Student: An arginine on a strand at the binding site offers a partner both a charge and a long flank to lean on. It belongs to our target, a diguanylate cyclase from Gammaproteobacteria incertae sedis, possibly just one domain.

Target: MKRARRYEKPLSVILCDLDNFKQINDSYGHQVGDEVLIVIARLILKSVRVTDFAGRWGGEEFMIICPESDLNQAIRVAEKLRMEIEMQPFSEIGQRTSSFGVASFVLGDDIDAMLKRADRCTLSCKKRW

Starting nanobody, numbered sequentially: EVQLLESGGGLVQPGGSLRLSCAASGRTFILRIMGWFRQAPGKGREFVATIILGSGSTYYGDSVKGRFTISRDNSKNTAYLQMNSLRAEDTAVYYCAAMEKNWFDYDLEELYDYWGQGTQVTVSS

Predicted structure:
Amino acid sequence: MKRARRYEKPLSVILCDLDNFKQINDSYGHQVGDEVLIVIARLILKSVRVTDFAGRWGGEEFMIICPESDLNQAIRVAEKLRMEIEMQPFSEIGQRTSSFGVASFVLGDDIDAMLKRADRCTLSCKKRW
Amino acid sequence: EVQLLESGGGLVQPGGSLRLSCAASGRTFILRIMGWFRQAPGKGREFVATIILGSGSTYYGDSVKGRFTISRDNSKNTAYLQMNSLRAEDTAVYYCAAMEKNWFDYDLEELYDYWGQGTQVTVSS
């Protein structure tokens, strides 16, 4: 937030959620679910730049902070990651999908407002995908 | 292409202190995070501490909070682990680890790219 406002550079955030993750835990146990989260984390780390920040934002949600990335650049990263997760051959649970929300910083923002917009955008994008 | 070398391990009495060092060499400019894990005999590897090299922000495992301090000297490409009030259960091989990218959920050993050989810490009377 401070960096983007200070330098008037773009800043984007990506929220990533694995579809039906509760079902994975319920059907295969928490140990299998944790292994799936580790695979997702590795895919995220392969897709982000050295200047990006990533990690779990909740138990099964991931967040990527992309300094100096505009909305279109962040969407391209999110779409690439979505496809890579879909192509991942999870050995015990089979093919799985993920949902992404993307938002860019606007003047007057704070982190909570950006995250709320990213969450809302995910719902809108799903309707048209 | 990054090597990590731990030093400073040894034998110490309960309640004593040790300082571990981890010197990074090679292409150290790519590193973003350094941290420490430990493995006691017959147990899995346990997260100890992590430092974000750019900001200096630190994170600790619950079993060492308040007793251990991680720090770094970026000019020497070295991370330090100050271990105070040592207990018998702190006996383990301590491993330095590093990442090339910023990950703020820091306790997942599977995400660290580089590992040292380990240094033994033994706490016994």

How do they meet?

Tutor: Every structure and outcome here is a computed prediction about the interface, not a measurement. That arginine is the target's R56. The binder's CDR3, including positions 99 to 111, runs along the target's F53 to R56 strand and covers its I38 to K46 helix. Binder W103 lies between them, against target A41, I44, L45, A54, G55 and F62.

Student: What is expected from N to P at position 102 with D to H at position 107?

Tutor: Binding is likely much impaired relative to the starting design, our incumbent, and no reliable pose emerges. Binder N102 hydrogen-bonds to the backbone of target V50 and A54. Proline lacks both its side-chain amide and its backbone NH, a plausible cause, though position 107 changes too.

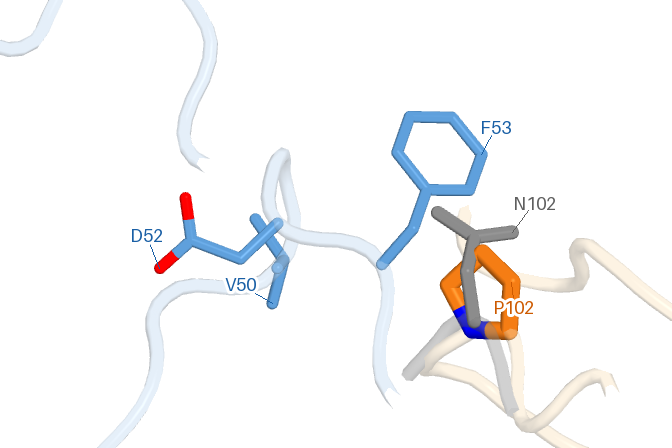
N to P at position 102 near target V50, D52 and F53, with old side chains gray, new ones orange and target residues blue. Throughout, dashed lines are the polar contacts of just the one model drawn; the text follows the consensus of the predictions, so the two can differ.

Student: Do R to W at position 32 and E to W at position 110 make it stickier?

Tutor: No, it is predicted to be far less sticky, with no dependable placement. Binder R32, in CDR1, rests on target V50, and binder E110 on target I38. Either tryptophan may be too bulky.

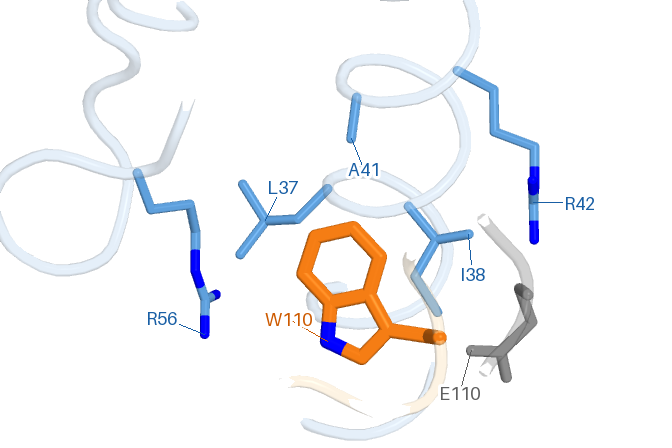
E to W at position 110 near target I38, A41 and R42.

Student: How does it bind with D to E at position 105 and L to M at position 111?

Tutor: More weakly than the incumbent in the prediction, and its pose is uncertain. Binder D105 forms a salt bridge with target R56, while binder L111 sits against target A41, R42 and L45. Both replacements are longer, so fit may matter beyond charge or greasiness.

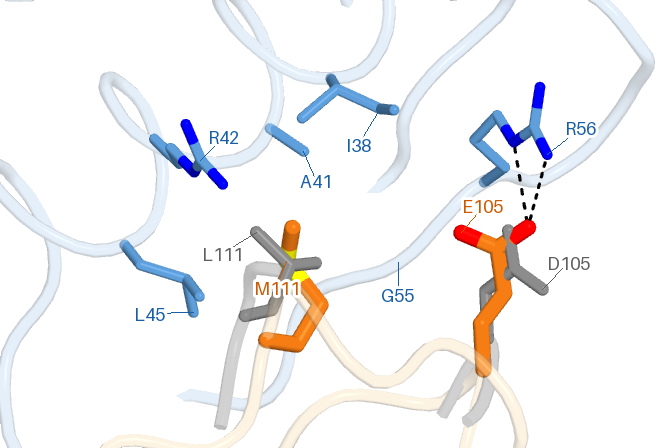
L to M at position 111 and D to E at position 105 near target A41, L45 and R56.

Student: What about R to N at position 32, F to R at position 104, D to G at position 105 and L to V at position 111?

Tutor: Likely severely impaired, with no trustworthy pose. Binder F104 covers target F53, A54, G55 and M63, a nonpolar patch that should suit arginine poorly. Glycine also cannot keep the salt bridge, but blame can't be apportioned.

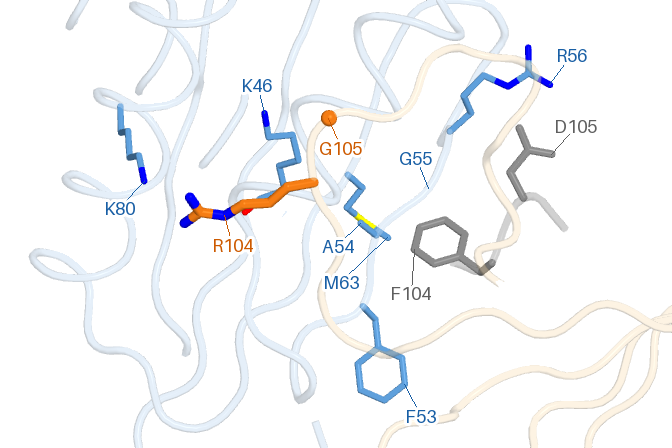
F to R at position 104 and D to G at position 105, laid onto the earlier pose near target F53, R56 and M63.

Student: Is it stickier with F to W at position 104 and L to F at position 108?

Tutor: Yes, predicted stickier, and this mutant becomes the incumbent. Binder W104 keeps phenylalanine's contacts, reaches target I65 and hydrogen-bonds to the backbone of target R56, as binder D105 now does too. Tryptophan's larger ring and NH plausibly help. Binder F108 also leans on R56, which leucine only grazes, so credit may be shared.

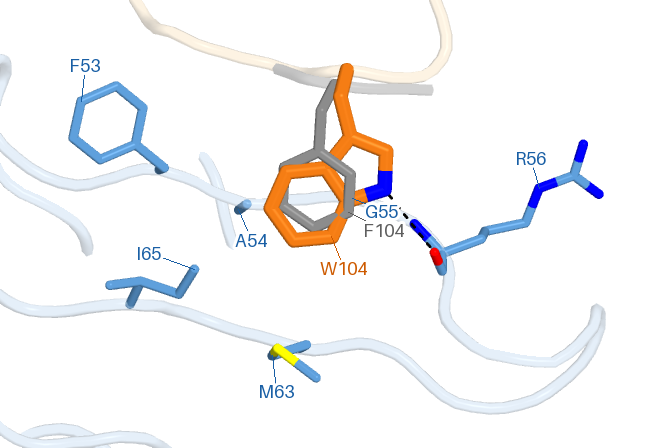
F to W at position 104 near target F53, R56, M63 and I65.

Student: How does it bind with D to N at position 105 and E to P at position 109?

Tutor: More tightly, by prediction, so both mutations carry forward. Binder N105 keeps the backbone bond to target R56 and adds contact with G55, so charge seems dispensable here. Position 109 has no lasting contact either way, though proline may stiffen the loop. Binder M99 and F108 gain target L45 and L37 respectively, while binder K101 loses some contact with V48.

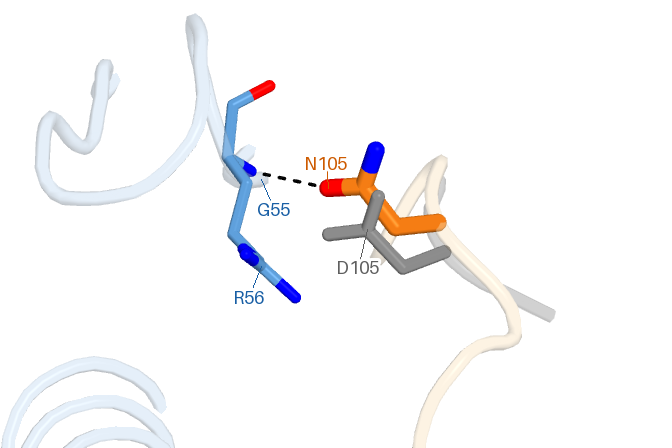
D to N at position 105 near target G55 and R56.

Student: What is the outlook for R to E at position 32 with K to R at position 101?

Tutor: Likely greatly impaired, without a credible pose. Binder K101 hydrogen-bonds to the backbone of target L45 and V48 at the helix's end, which arginine may fit less well. The charge reversal beside target V50 is another suspect.

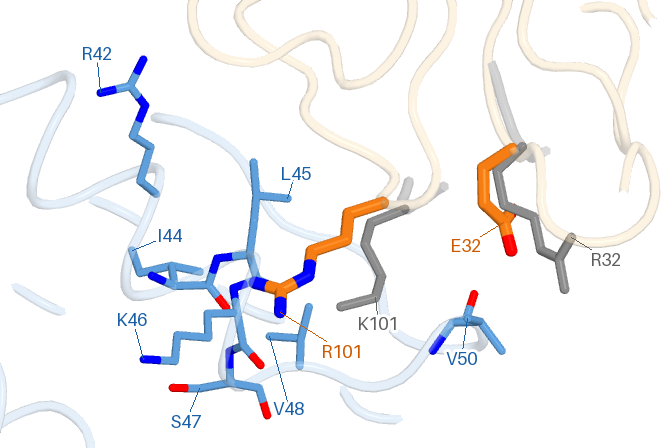
K to R at position 101 and R to E at position 32, laid onto the earlier pose near target L45, V48 and V50.

Student: Do F to Y at position 29 and D to E at position 107 add stickiness?

Tutor: No, the prediction is less sticky. In the incumbent, binder D107 forms a salt bridge with target R56. Glutamate loses it, perhaps through its extra length, and the M99 and F108 contacts just gained disappear. Position 29 stays off the target.

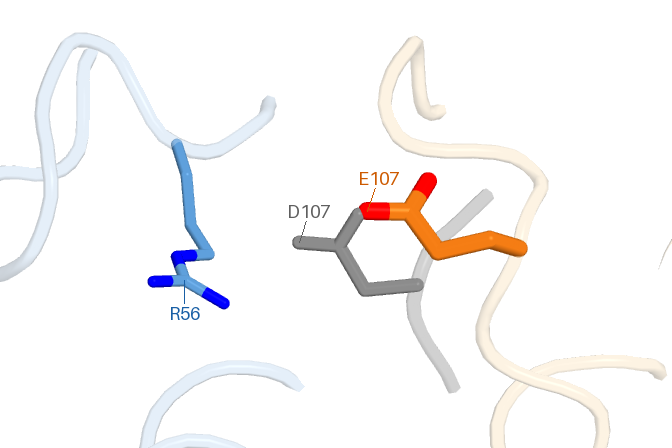
D to E at position 107 near target R56.

Student: Describe binding with R to K at position 32, E to L at position 100, F to G at position 108 and L to I at position 111.

Tutor: It is predicted to be far weaker. Binder G108 gives up target L37, I38 and R56, binder I111 loses A41, and binder K32 only brushes V50, as position 100 does before and after. These losses probably add up.

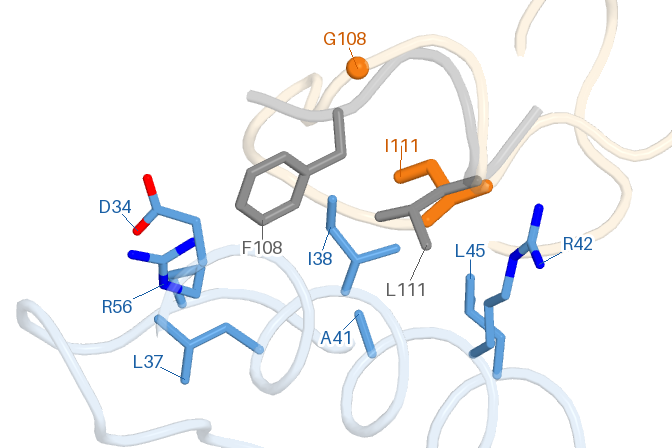
L to I at position 111 and F to G at position 108 near target L37, I38, A41 and L45.

Student: And K to R at position 101 with L to T at position 111?

Tutor: Likely impaired. Binder R101 keeps the hydrogen bond to target V48 but loses that to L45. Binder T111, shorter and more polar, misses target A41, as isoleucine does. Since R101 permits a pose here, the earlier collapse probably owes something to E32.

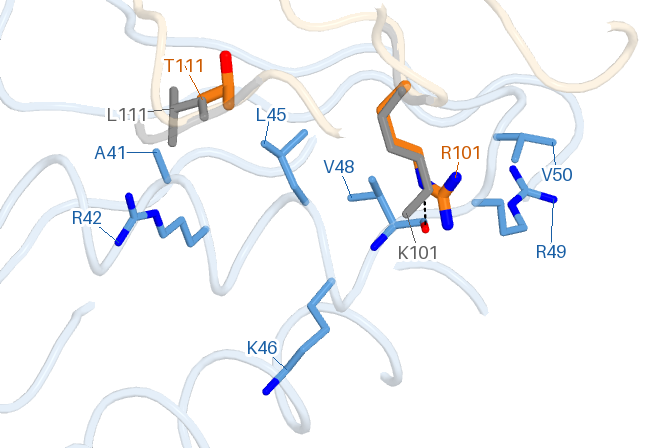
K to R at position 101 and L to T at position 111 near target A41, L45 and V48.

Student: Is it stickier with N to G at position 102 and D to E at position 107?

Tutor: No, far less sticky by prediction, with no settled pose. The incumbent's N102 bonds to the backbone of target V50, D52 and A54 and touches F53. The earlier E107 mutant keeps a pose, which points toward the missing asparagine side chain.

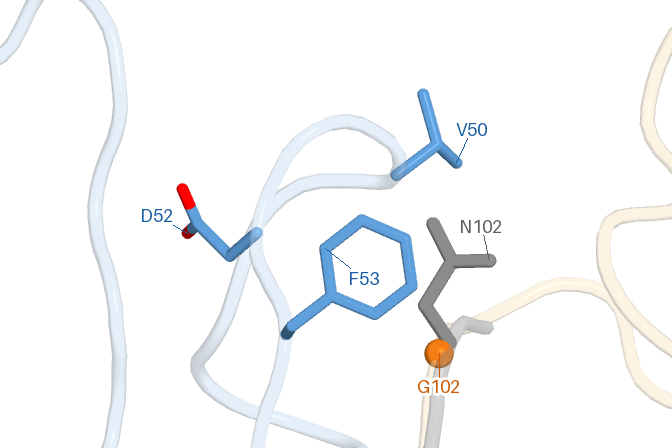
N to G at position 102 near target V50, D52 and F53.

Student: How does it bind with D to F at position 107 and L to R at position 111?

Tutor: Much more weakly, as modelled, and it cannot be placed reliably. Phenylalanine cannot form the salt bridge with target R56, and arginine brings charge to nonpolar target A41 and L45. Either could be responsible.

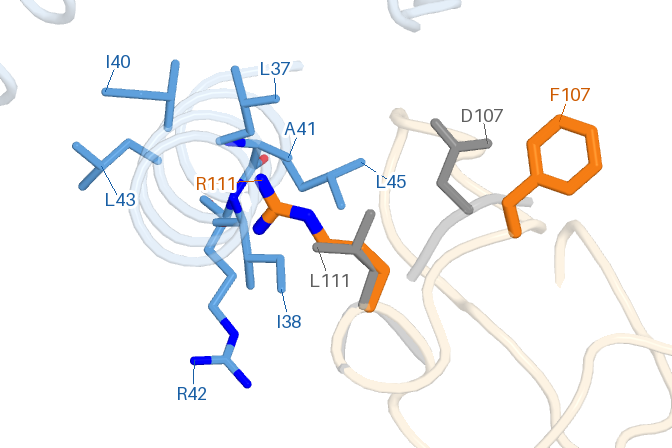
L to R at position 111 and D to F at position 107, laid onto the earlier pose near target A41, R42 and L45.

Student: What of R to Y at position 32, D to S at position 107, F to E at position 108 and L to R at position 111?

Tutor: Likely heavily impaired, again without a convincing pose. The acid at binder 107 goes, and charges replace side chains lying against target L37, I38, A41 and L45. No single cause stands out.

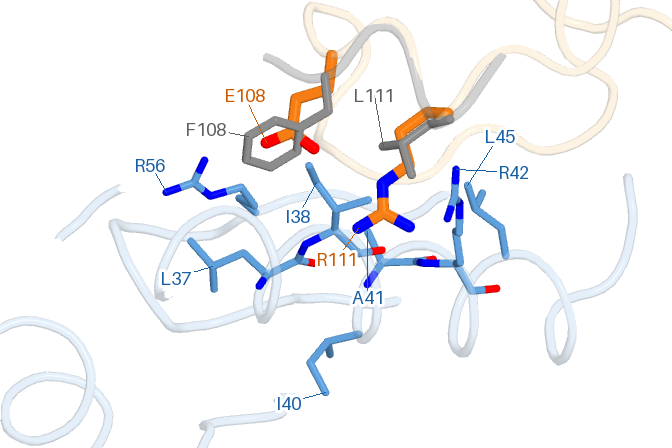
L to R at position 111 and F to E at position 108, laid onto the earlier pose near target L37, I38 and L45.

Student: Do R to F at position 32 and W to F at position 104 make it stickier?

Tutor: No, predicted far less sticky, with an unresolved pose. The starting design docks with F104, so suspicion falls on replacing binder R32, though its modest contact with target V50 doesn't explain so large an effect.

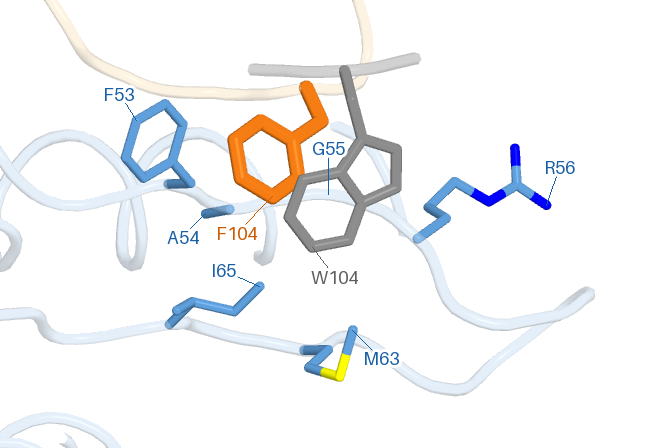
W to F at position 104, laid onto the earlier pose near target F53, M63 and I65.

Student: How does it bind with W to F at position 104 and N to D at position 105?

Tutor: More weakly, the prediction says. Binder F104 loses target I65, and both positions lose their bonds to the backbone of target R56. Binder D105 regains its salt bridge, apparently without compensating.

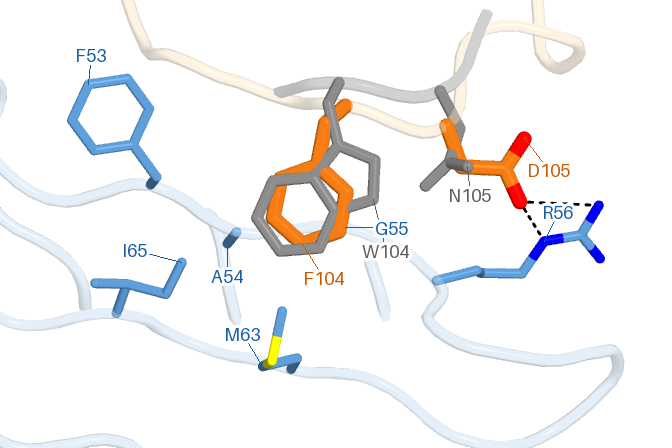
W to F at position 104 and N to D at position 105 near target G55, R56 and I65.

Student: What is expected from F to Y at position 29, I to S at position 30, F to V at position 108 and E to Q at position 110?

Tutor: Binding is likely improved, and all these mutations are kept. Binder Q110 retains glutamate's contact with target I38 and backbone bond to R42, while positions 29 and 30 stay off the target. Binder V108 merely skims I38, and N102 loses its bond to target D52, but K101 and W104 gain contact with V48 and R56 respectively. The contacts don't clearly explain the improvement.

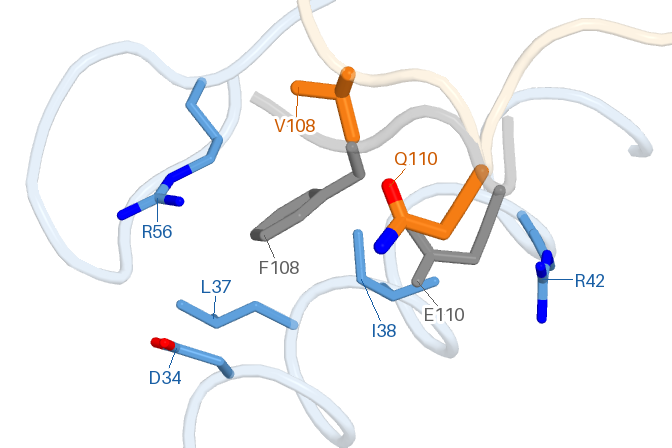
F to V at position 108 and E to Q at position 110 near target L37, I38 and R42.

Student: Which design is best overall?

Tutor: That one, predicted to bind far better than the start, with a confidently modelled interface.

Final sequence: EVQLLESGGGLVQPGGSLRLSCAASGRTYSLRIMGWFRQAPGKGREFVATIILGSGSTYYGDSVKGRFTISRDNSKNTAYLQMNSLRAEDTAVYYCAAMEKNWWNYDVPQLYDYWGQGTQVTVSS

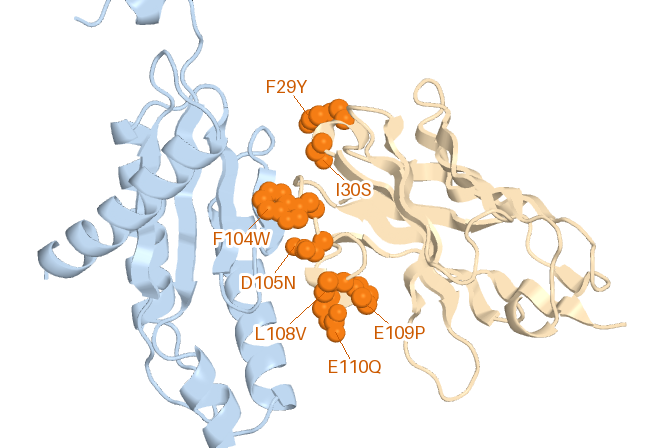
The final complex, target pale blue and binder pale orange, with side chains that differ from the start as orange spheres.

Student: So what does this target want?

Tutor: The predictions favor a CDR3 that hydrogen-bonds to the target's backbone and covers its nonpolar patches. That means binder K101 at the helix's end, N102 along V50 to A54, W104 reaching I65, neutral N105 beside R56, and L111 over A41 and L45. Binder W103 is central but untested, and position 108 need not be aromatic.

They also favor keeping binder R32 and D107, since every mutant replacing either scores worse, though always alongside other mutations. They disfavor proline or glycine at 102, arginine at 101 or 104, and even similar substitutes for leucine at 111.